Q: The target is a nucleotidyltransferase from Chloroflexota, possibly a single domain of it, and the binder is a nanobody.

Target sequence: MNNPTKQALTLDDLRGLRGQILAIVARNKAEDVRVFGSVARGEATPESDVDFLVTFQPGASLYDLSGLVLDLKELLGCDVNVVSDHPGLRERFRRRIMRDAVPL

Starting nanobody: QVQLVESGGGSVQPGGSLRLSCVVSGYGFTILGVGWFRQVPGKGLEWVSGIDLGDGNTYYADSVKGRFTISQDNAKNTVYLQMNSLKPEDTAMYYCAALALDRDTGADLLYWGKGTQVTVSS

Modelled complex:
Amino acid sequence: MNNPTKQALTLDDLRGLRGQILAIVARNKAEDVRVFGSVARGEATPESDVDFLVTFQPGASLYDLSGLVLDLKELLGCDVNVVSDHPGLRERFRRRIMRDAVPL
Amino acid sequence: QVQLVESGGGSVQPGGSLRLSCVVSGYGFTILGVGWFRQVPGKGLEWVSGIDLGDGNTYYADSVKGRFTISQDNAKNTVYLQMNSLKPEDTAMYYCAALALDRDTGADLLYWGKGTQVTVSS
């Protein structure tokens, strides 16, 4: 393992970590995690972020979202984006996410 | 997009004080909150403090409670971290991060500054 090339994460890689991802999501007051974007479409590159859609419990705050992003980044070794599925999410944008989104 | 610029880092002796600043700007976004994180080389990021700009509530990691104070100046789009009673273990690169609501999509996104170095040594 002397000169590893960063490799794109796949949906199968994420599903192999499902238990750990779900534990991270729950301890940060979130649930209903889905993957969307390039990883879900099978188009991720080594430079791609991993995109998650989650639902936060009532009372969640910046602290919980930040913790979720940081914990997932630490687990996965790459940048992540977390989108909160809540009533303020614009309908056209939510529908675009949901076309790609897959449950873990 | 959102931009964050940290400043105020430097070198101080143990027991000293520093005030970090995070200037936040963003076209098309509403800033919901700002947090501070720190990283020692070779270690992971550690959350330090946060402020919710909606209700004004502040939050602190146990390791800094009573020594650090986060605050905001609404007129300057600036969040401060006042660091008192500094210890050698507070030595780190300090980053601010902002939770930004994209008004076009309704998405909440986390943006990061480039960091400012704090060194506590005699």

How does this design sit on the target?

A: The predictions give it no reliable placement, so there are no starting contacts to describe. All the structures and binding effects here are computed, not measured. Residues are numbered sequentially along each chain, without an antibody numbering scheme. Every mutation is in the binder, and each round is compared with the parent sequence, the best design up to that point.

Q: Round 1 pairs V34Y in CDR1 with L110V in CDR3. Is this a gain-of-affinity combination?

A: No, predicted affinity is about unchanged. One side chain becomes a large aromatic and the other shortens, but the binder has no settled position with or without them. Neither mutation is kept.

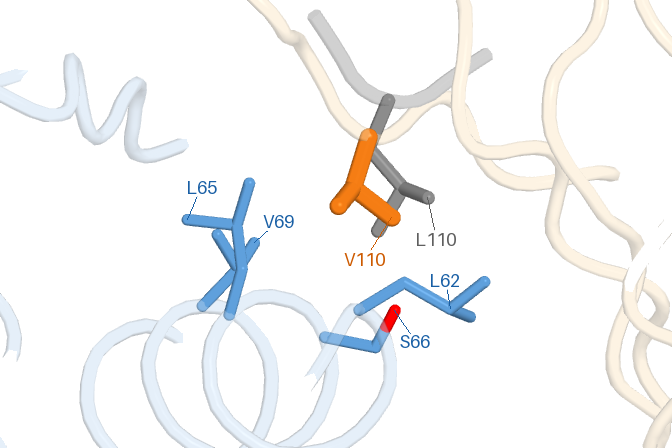
L110V near target L62, L65, S66 and V69, with the old side chain in gray, the new one in orange and target residues in blue. Each close-up shows one of several predicted models, with close polar atoms joined by dashes; the text follows the consensus of the predictions, so the two can differ.

Q: Summarise the binding consequence of A107P in round 2.

A: Reduced binding is predicted. Proline restricts the backbone, which may not suit this part of CDR3, though neither version docks clearly enough to check.

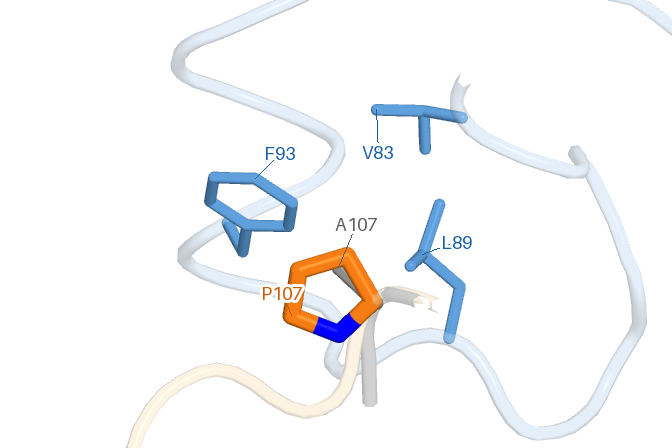
A107P with target V83, L89 and F93.

Q: Round 3, A107K: good idea or bad idea for binding?

A: Bad idea by the prediction; binding drops. The placement remains uncertain, so contacts offer no explanation. Both a rigid ring and a long, charged chain fare worse than alanine, which stays.

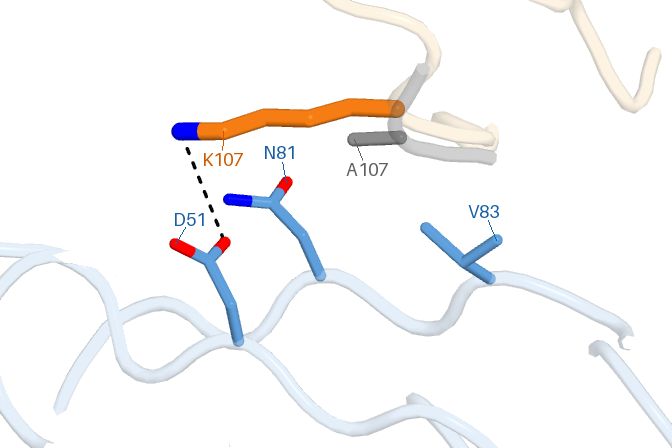
A107K with target D51, N81 and V83, the old binder laid onto the new pose.

Q: Does G33S in round 4 gain or lose affinity compared with the parent sequence?

A: Neither; computed affinity is conserved. Adding a small hydroxyl side chain to CDR1 leaves the binder without a defined position, and glycine is retained.

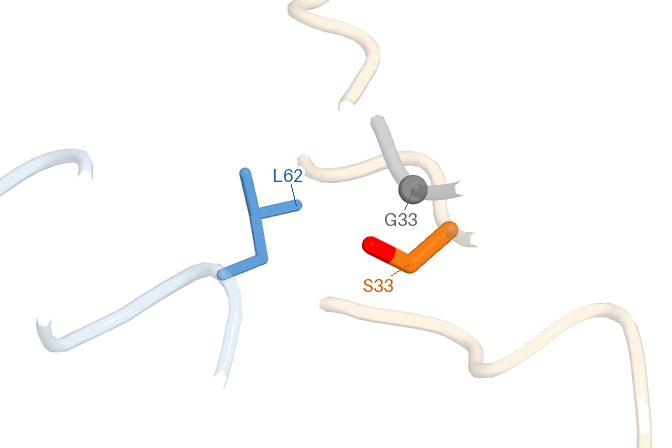
G33S with target L62.

Q: Do L99R and R103E together strengthen binding in round 5?

A: No, predicted binding stays about the same. CDR3 gains a positive charge at one position and reverses one at another, with no dependable pose resulting. Their separate effects are unknown, and both are dropped.

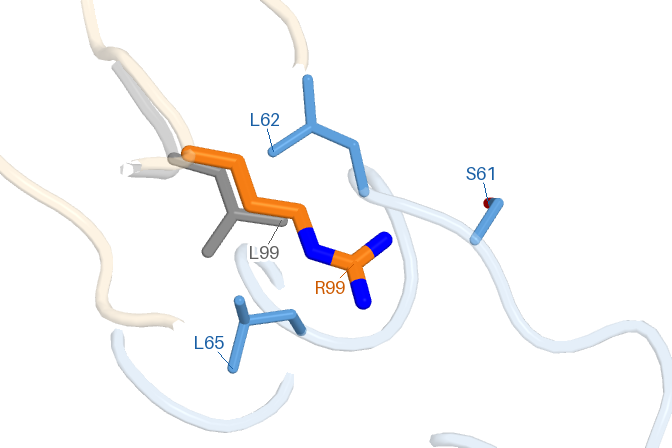
L99R with target S61, L62 and L65.

Q: Does D104E in round 6 improve complementarity with the target?

A: No, modelled binding is unchanged. This CDR3 side chain keeps its negative charge and grows by one carbon, while the docking stays unresolved.

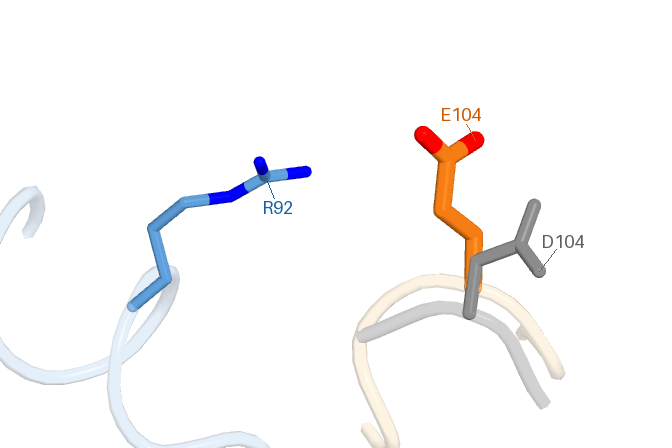
D104E with target R92.

Q: Is D104N in round 7 a gain-of-affinity substitution?

A: No, predicted affinity is again level, and the placement is still unclear. Neither lengthening the acid nor neutralising it matters much in this background, so aspartate remains.

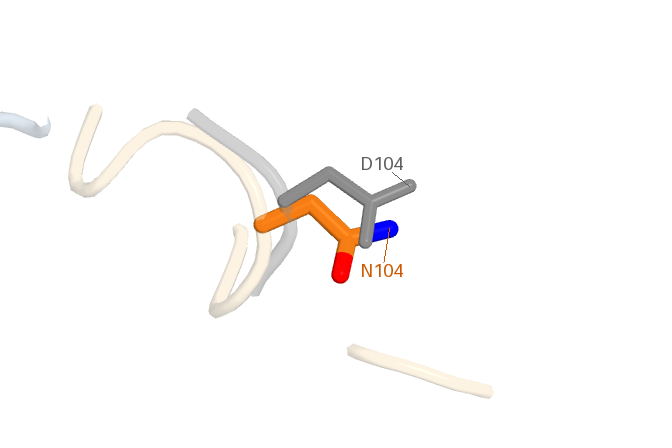
D104N, with no target residue close enough to be drawn.

Q: What is the binding consequence of T105P in round 8?

A: Weaker predicted binding. Proline removes a hydroxyl and a backbone NH from CDR3 and stiffens the loop. Any of these could matter, but there are no trustworthy contacts to tell them apart. Threonine stays.

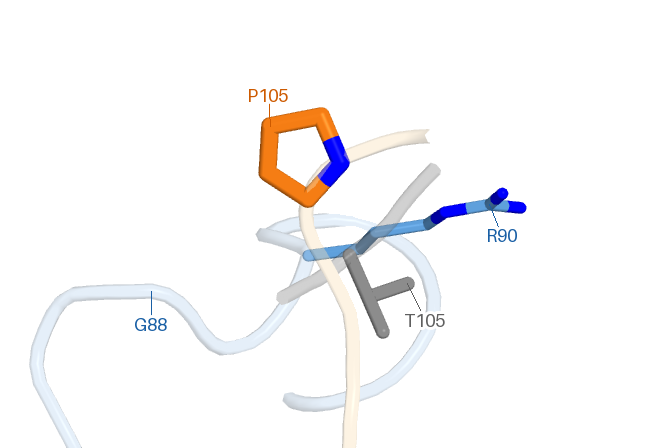
T105P with target G88 and R90, the old binder laid onto the new pose.

Q: Round 9, G106P with L110D: good idea or bad idea?

A: Bad idea; computed binding falls. CDR3 trades a flexible glycine for proline and a hydrophobic leucine for an acid. With two mutations and no firm pose, the loss cannot be assigned to either, and both are discarded.

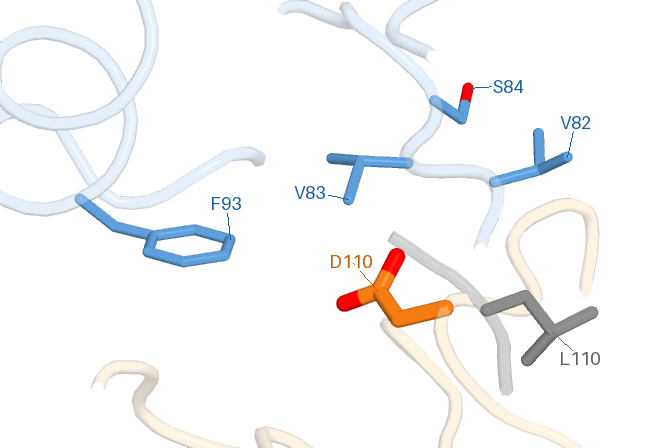
L110D with target V82, V83, S84 and F93, the old binder laid onto the new pose.

Q: Does G106L in round 10 gain or lose affinity against the parent sequence?

A: It is predicted to lose affinity. The loop may need glycine's small size or backbone freedom, although neither version is placed well enough to show it. The starting design is still the parent sequence.

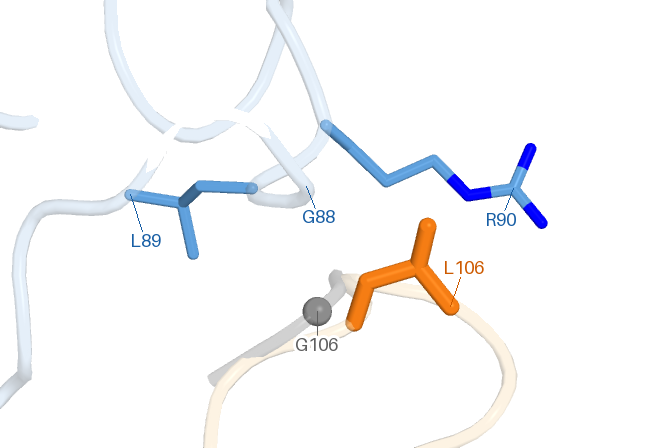
G106L with target G88, L89 and R90.

Q: Does L99V in round 11 strengthen binding?

A: Yes, it strengthens predicted binding, and the binder now has a credible pose. V99 in CDR3 rests against L62 and L65, two leucines on a target helix. Valine is still hydrophobic but shorter and branched close to the backbone, so it may fit this surface more neatly. That is an inference, since the old leucine's contacts are unknown. L99V is carried forward.

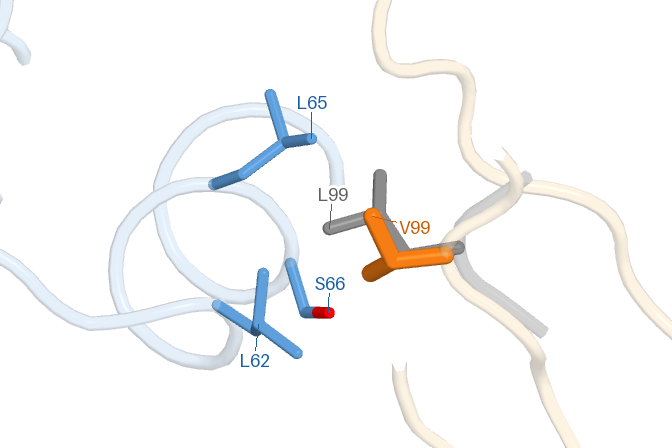
L99V with target L62, L65 and S66.

Q: Do D52N and Y59V, both in CDR2, improve complementarity in round 12?

A: Yes, modelled binding improves. Binder D52 only grazes target Y63, while N52 lightly touches both L62 and Y63. At binder position 59, valine lies against target Y63 just as tyrosine does. Elsewhere, binder A107 gains contact with target F93. Shedding a charge or trimming a bulky ring might ease the approach to the helix, but neither mutation is isolated. Both join the parent sequence.

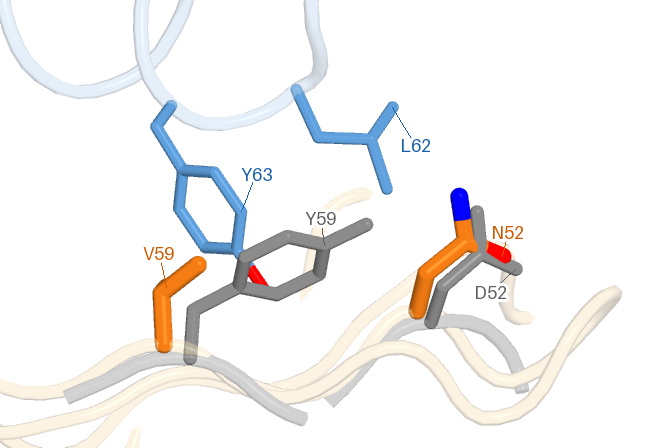
D52N and Y59V with target L62 and Y63.

Q: Is N57S in round 13 a gain-of-affinity substitution?

A: No, predicted affinity is about the same. N57 in CDR2 only brushes target Y63, and the shorter serine makes no consistent contact. So marginal a touch apparently costs little to lose. Asparagine stays.

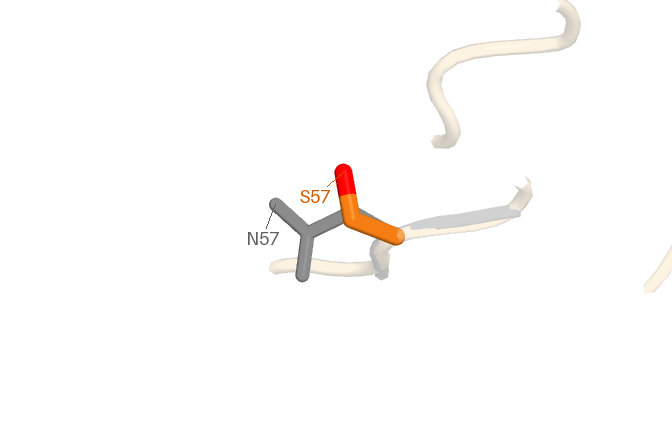
N57S, with no target residue near enough to be drawn.

Q: Summarise the consequence of G106P by itself in round 14.

A: Greatly reduced binding is predicted. In the parent sequence, the backbone of binder G106 hydrogen-bonds to H86 in a target loop; with proline, the whole binder loses its reliable placement. Since leucine also fares worse here, CDR3 probably depends on a shape or close approach that glycine allows. Glycine is kept.

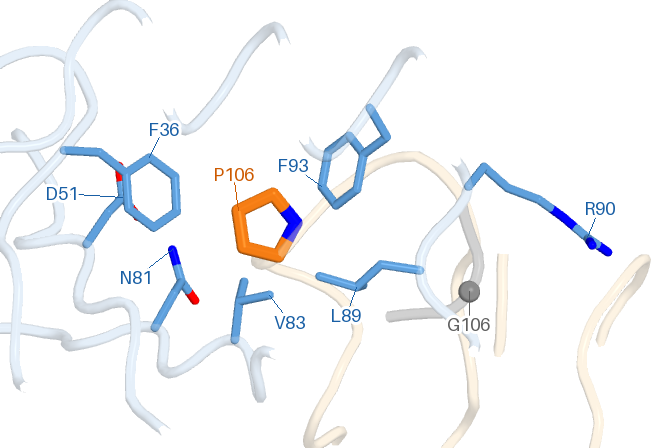
G106P laid onto the earlier design's pose, with target residues including V83, L89, R90 and F93.

Q: Round 15, A97W: good idea or bad idea?

A: Good idea; predicted affinity rises sharply. A97, at the base of CDR3, has no lasting contact with the target, whereas tryptophan reaches target L62, Y63 and S66. Its broad ring likely fills space against the helix that alanine leaves empty.

The binder's framework also gains contacts: F37 meets target S66, W47 hydrogen-bonds to that serine, and L45 forms a backbone-mediated hydrogen bond with target E74. Binder A107 loses its contact with target F93, but the overall gain suggests a better-seated binder. A97W is carried forward.

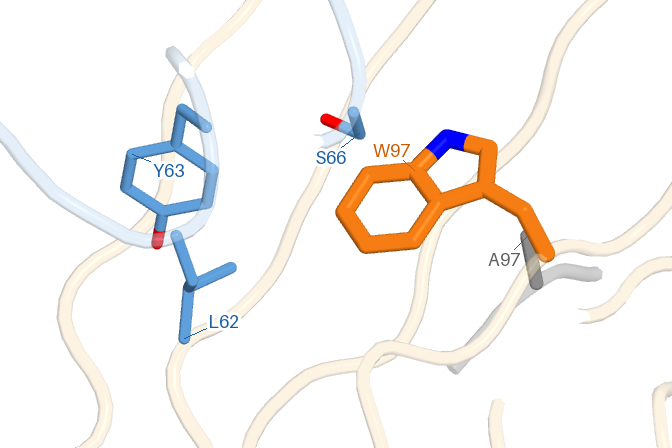
A97W with target L62, Y63 and S66.

Q: Round 16 returns to G33S. Does it gain or lose affinity against the current parent sequence?

A: Neither; predicted affinity is conserved. Glycine hardly reaches target L62, while serine sits against it. Binder L32 also gains contact with that leucine, and binder W112 with target D79. However, binder F37, L45 and N52 lose their packing against target S66, L70 and L62, respectively. The gains and losses seem to cancel, and glycine remains.

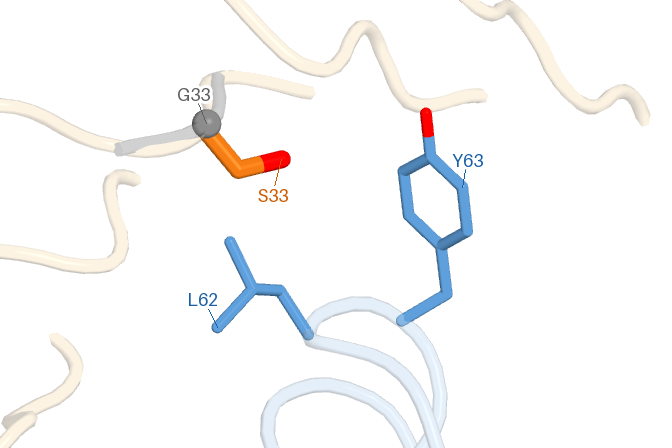
G33S with target L62 and Y63.

Q: Does N52E in round 17 strengthen binding?

A: No, computed binding stays about the same. Binder N52 now lies against target L62 and has a hydrogen bond to Y63 involving backbone. Glutamate preserves both and adds packing on Y63, and binder G50 gains a backbone-mediated bond to that tyrosine. The extra contacts bring no clear benefit, so the mutation is not kept. The tolerated acid also cautions against crediting round 12 to charge removal.

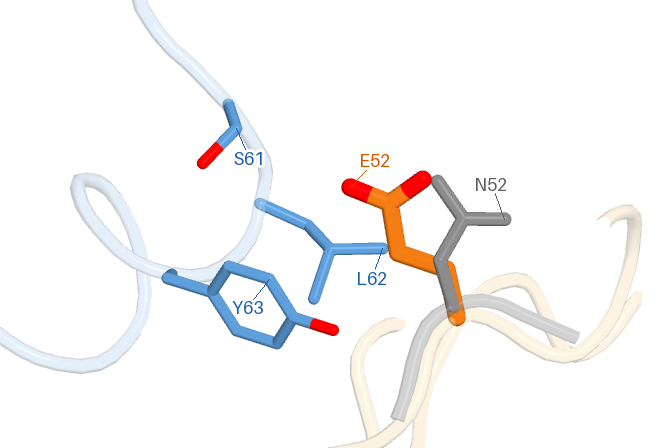
N52E with target S61, L62 and Y63.

Q: Does I51V in round 18 improve complementarity?

A: No, modelled binding is unchanged. Isoleucine and valine at this CDR2 position both just skim target Y63, so removing one carbon probably alters little at the interface. Isoleucine stays.

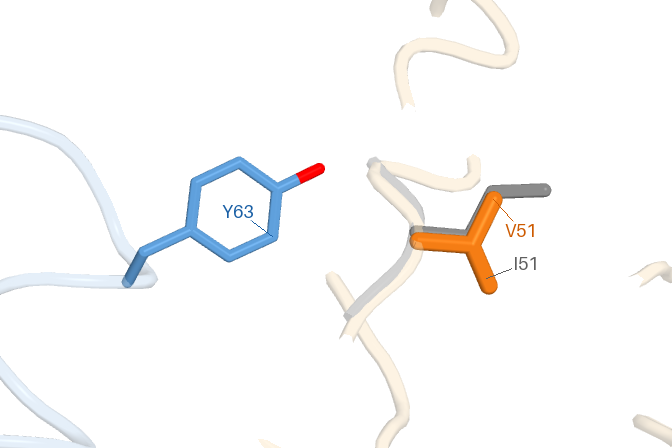
I51V with target Y63.

Q: Is N52V in round 19 a gain-of-affinity substitution?

A: No, predicted affinity holds steady, and asparagine is retained. Valine keeps the contact with target L62 and the hydrogen bond to Y63, and adds packing on that ring. Binder G50 gains a backbone-mediated bond to target Y63 and binder W112 reaches target D79, while binder F37 loses target S66. An amide, an acid and a hydrophobe all perform alike at position 52, plausibly because its hydrogen bond does not need the side chain.

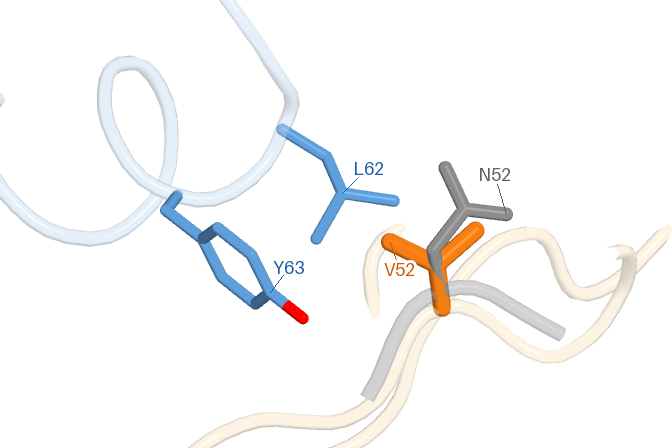
N52V with target L62 and Y63.

Q: Which design is best overall?

A: The one from round 15, carrying D52N, Y59V, A97W and L99V. It is predicted to bind far better than the start, with a confidently modelled interface.

Final sequence: QVQLVESGGGSVQPGGSLRLSCVVSGYGFTILGVGWFRQVPGKGLEWVSGINLGDGNTVYADSVKGRFTISQDNAKNTVYLQMNSLKPEDTAMYYCWAVALDRDTGADLLYWGKGTQVTVSS

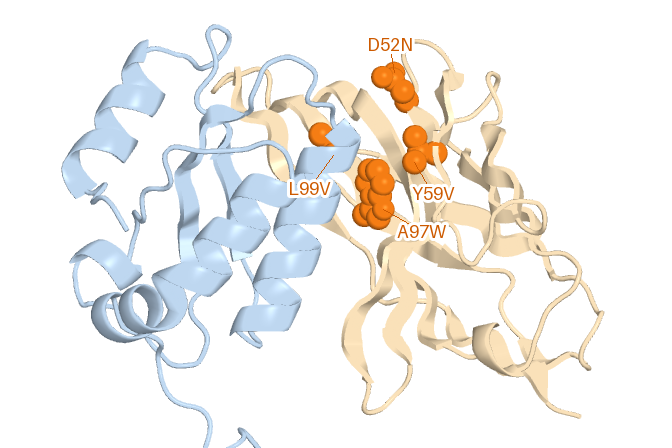
The whole final complex, with the target in pale blue, the binder in pale orange and side chains that differ from the start as orange spheres.

Q: What does this target want from a binder?

A: The predictions favor hydrophobic cover along the target's helical surface from L62 to E74. The clearest preferences are a large aromatic at binder position 97, against target L62, Y63 and S66, and a compact hydrophobe at 99, against target L62 and L65. Binder F37, L45, W47, L110 and W112 extend that cover over target Y63, S66, V69, L70 and K73, with hydrogen bonds from W47 to target S66 and from L45 to target E74.

CDR2 gathers around target Y63, with binder V59 packing against it and N52 and N57 hydrogen-bonding to it. Position 52 accepts varied chemistry, and extra contacts there or at 33 bring no predicted gain.

CDR3 holds a second patch through hydrogen bonds involving backbone, from binder R103 and T105 to target R90 and from binder G106 to target H86, while T105 also rests on target F93. Here the predictions favor keeping threonine at 105, glycine at 106 and alanine at 107, and avoiding proline at all three, leucine at 106 and lysine at 107.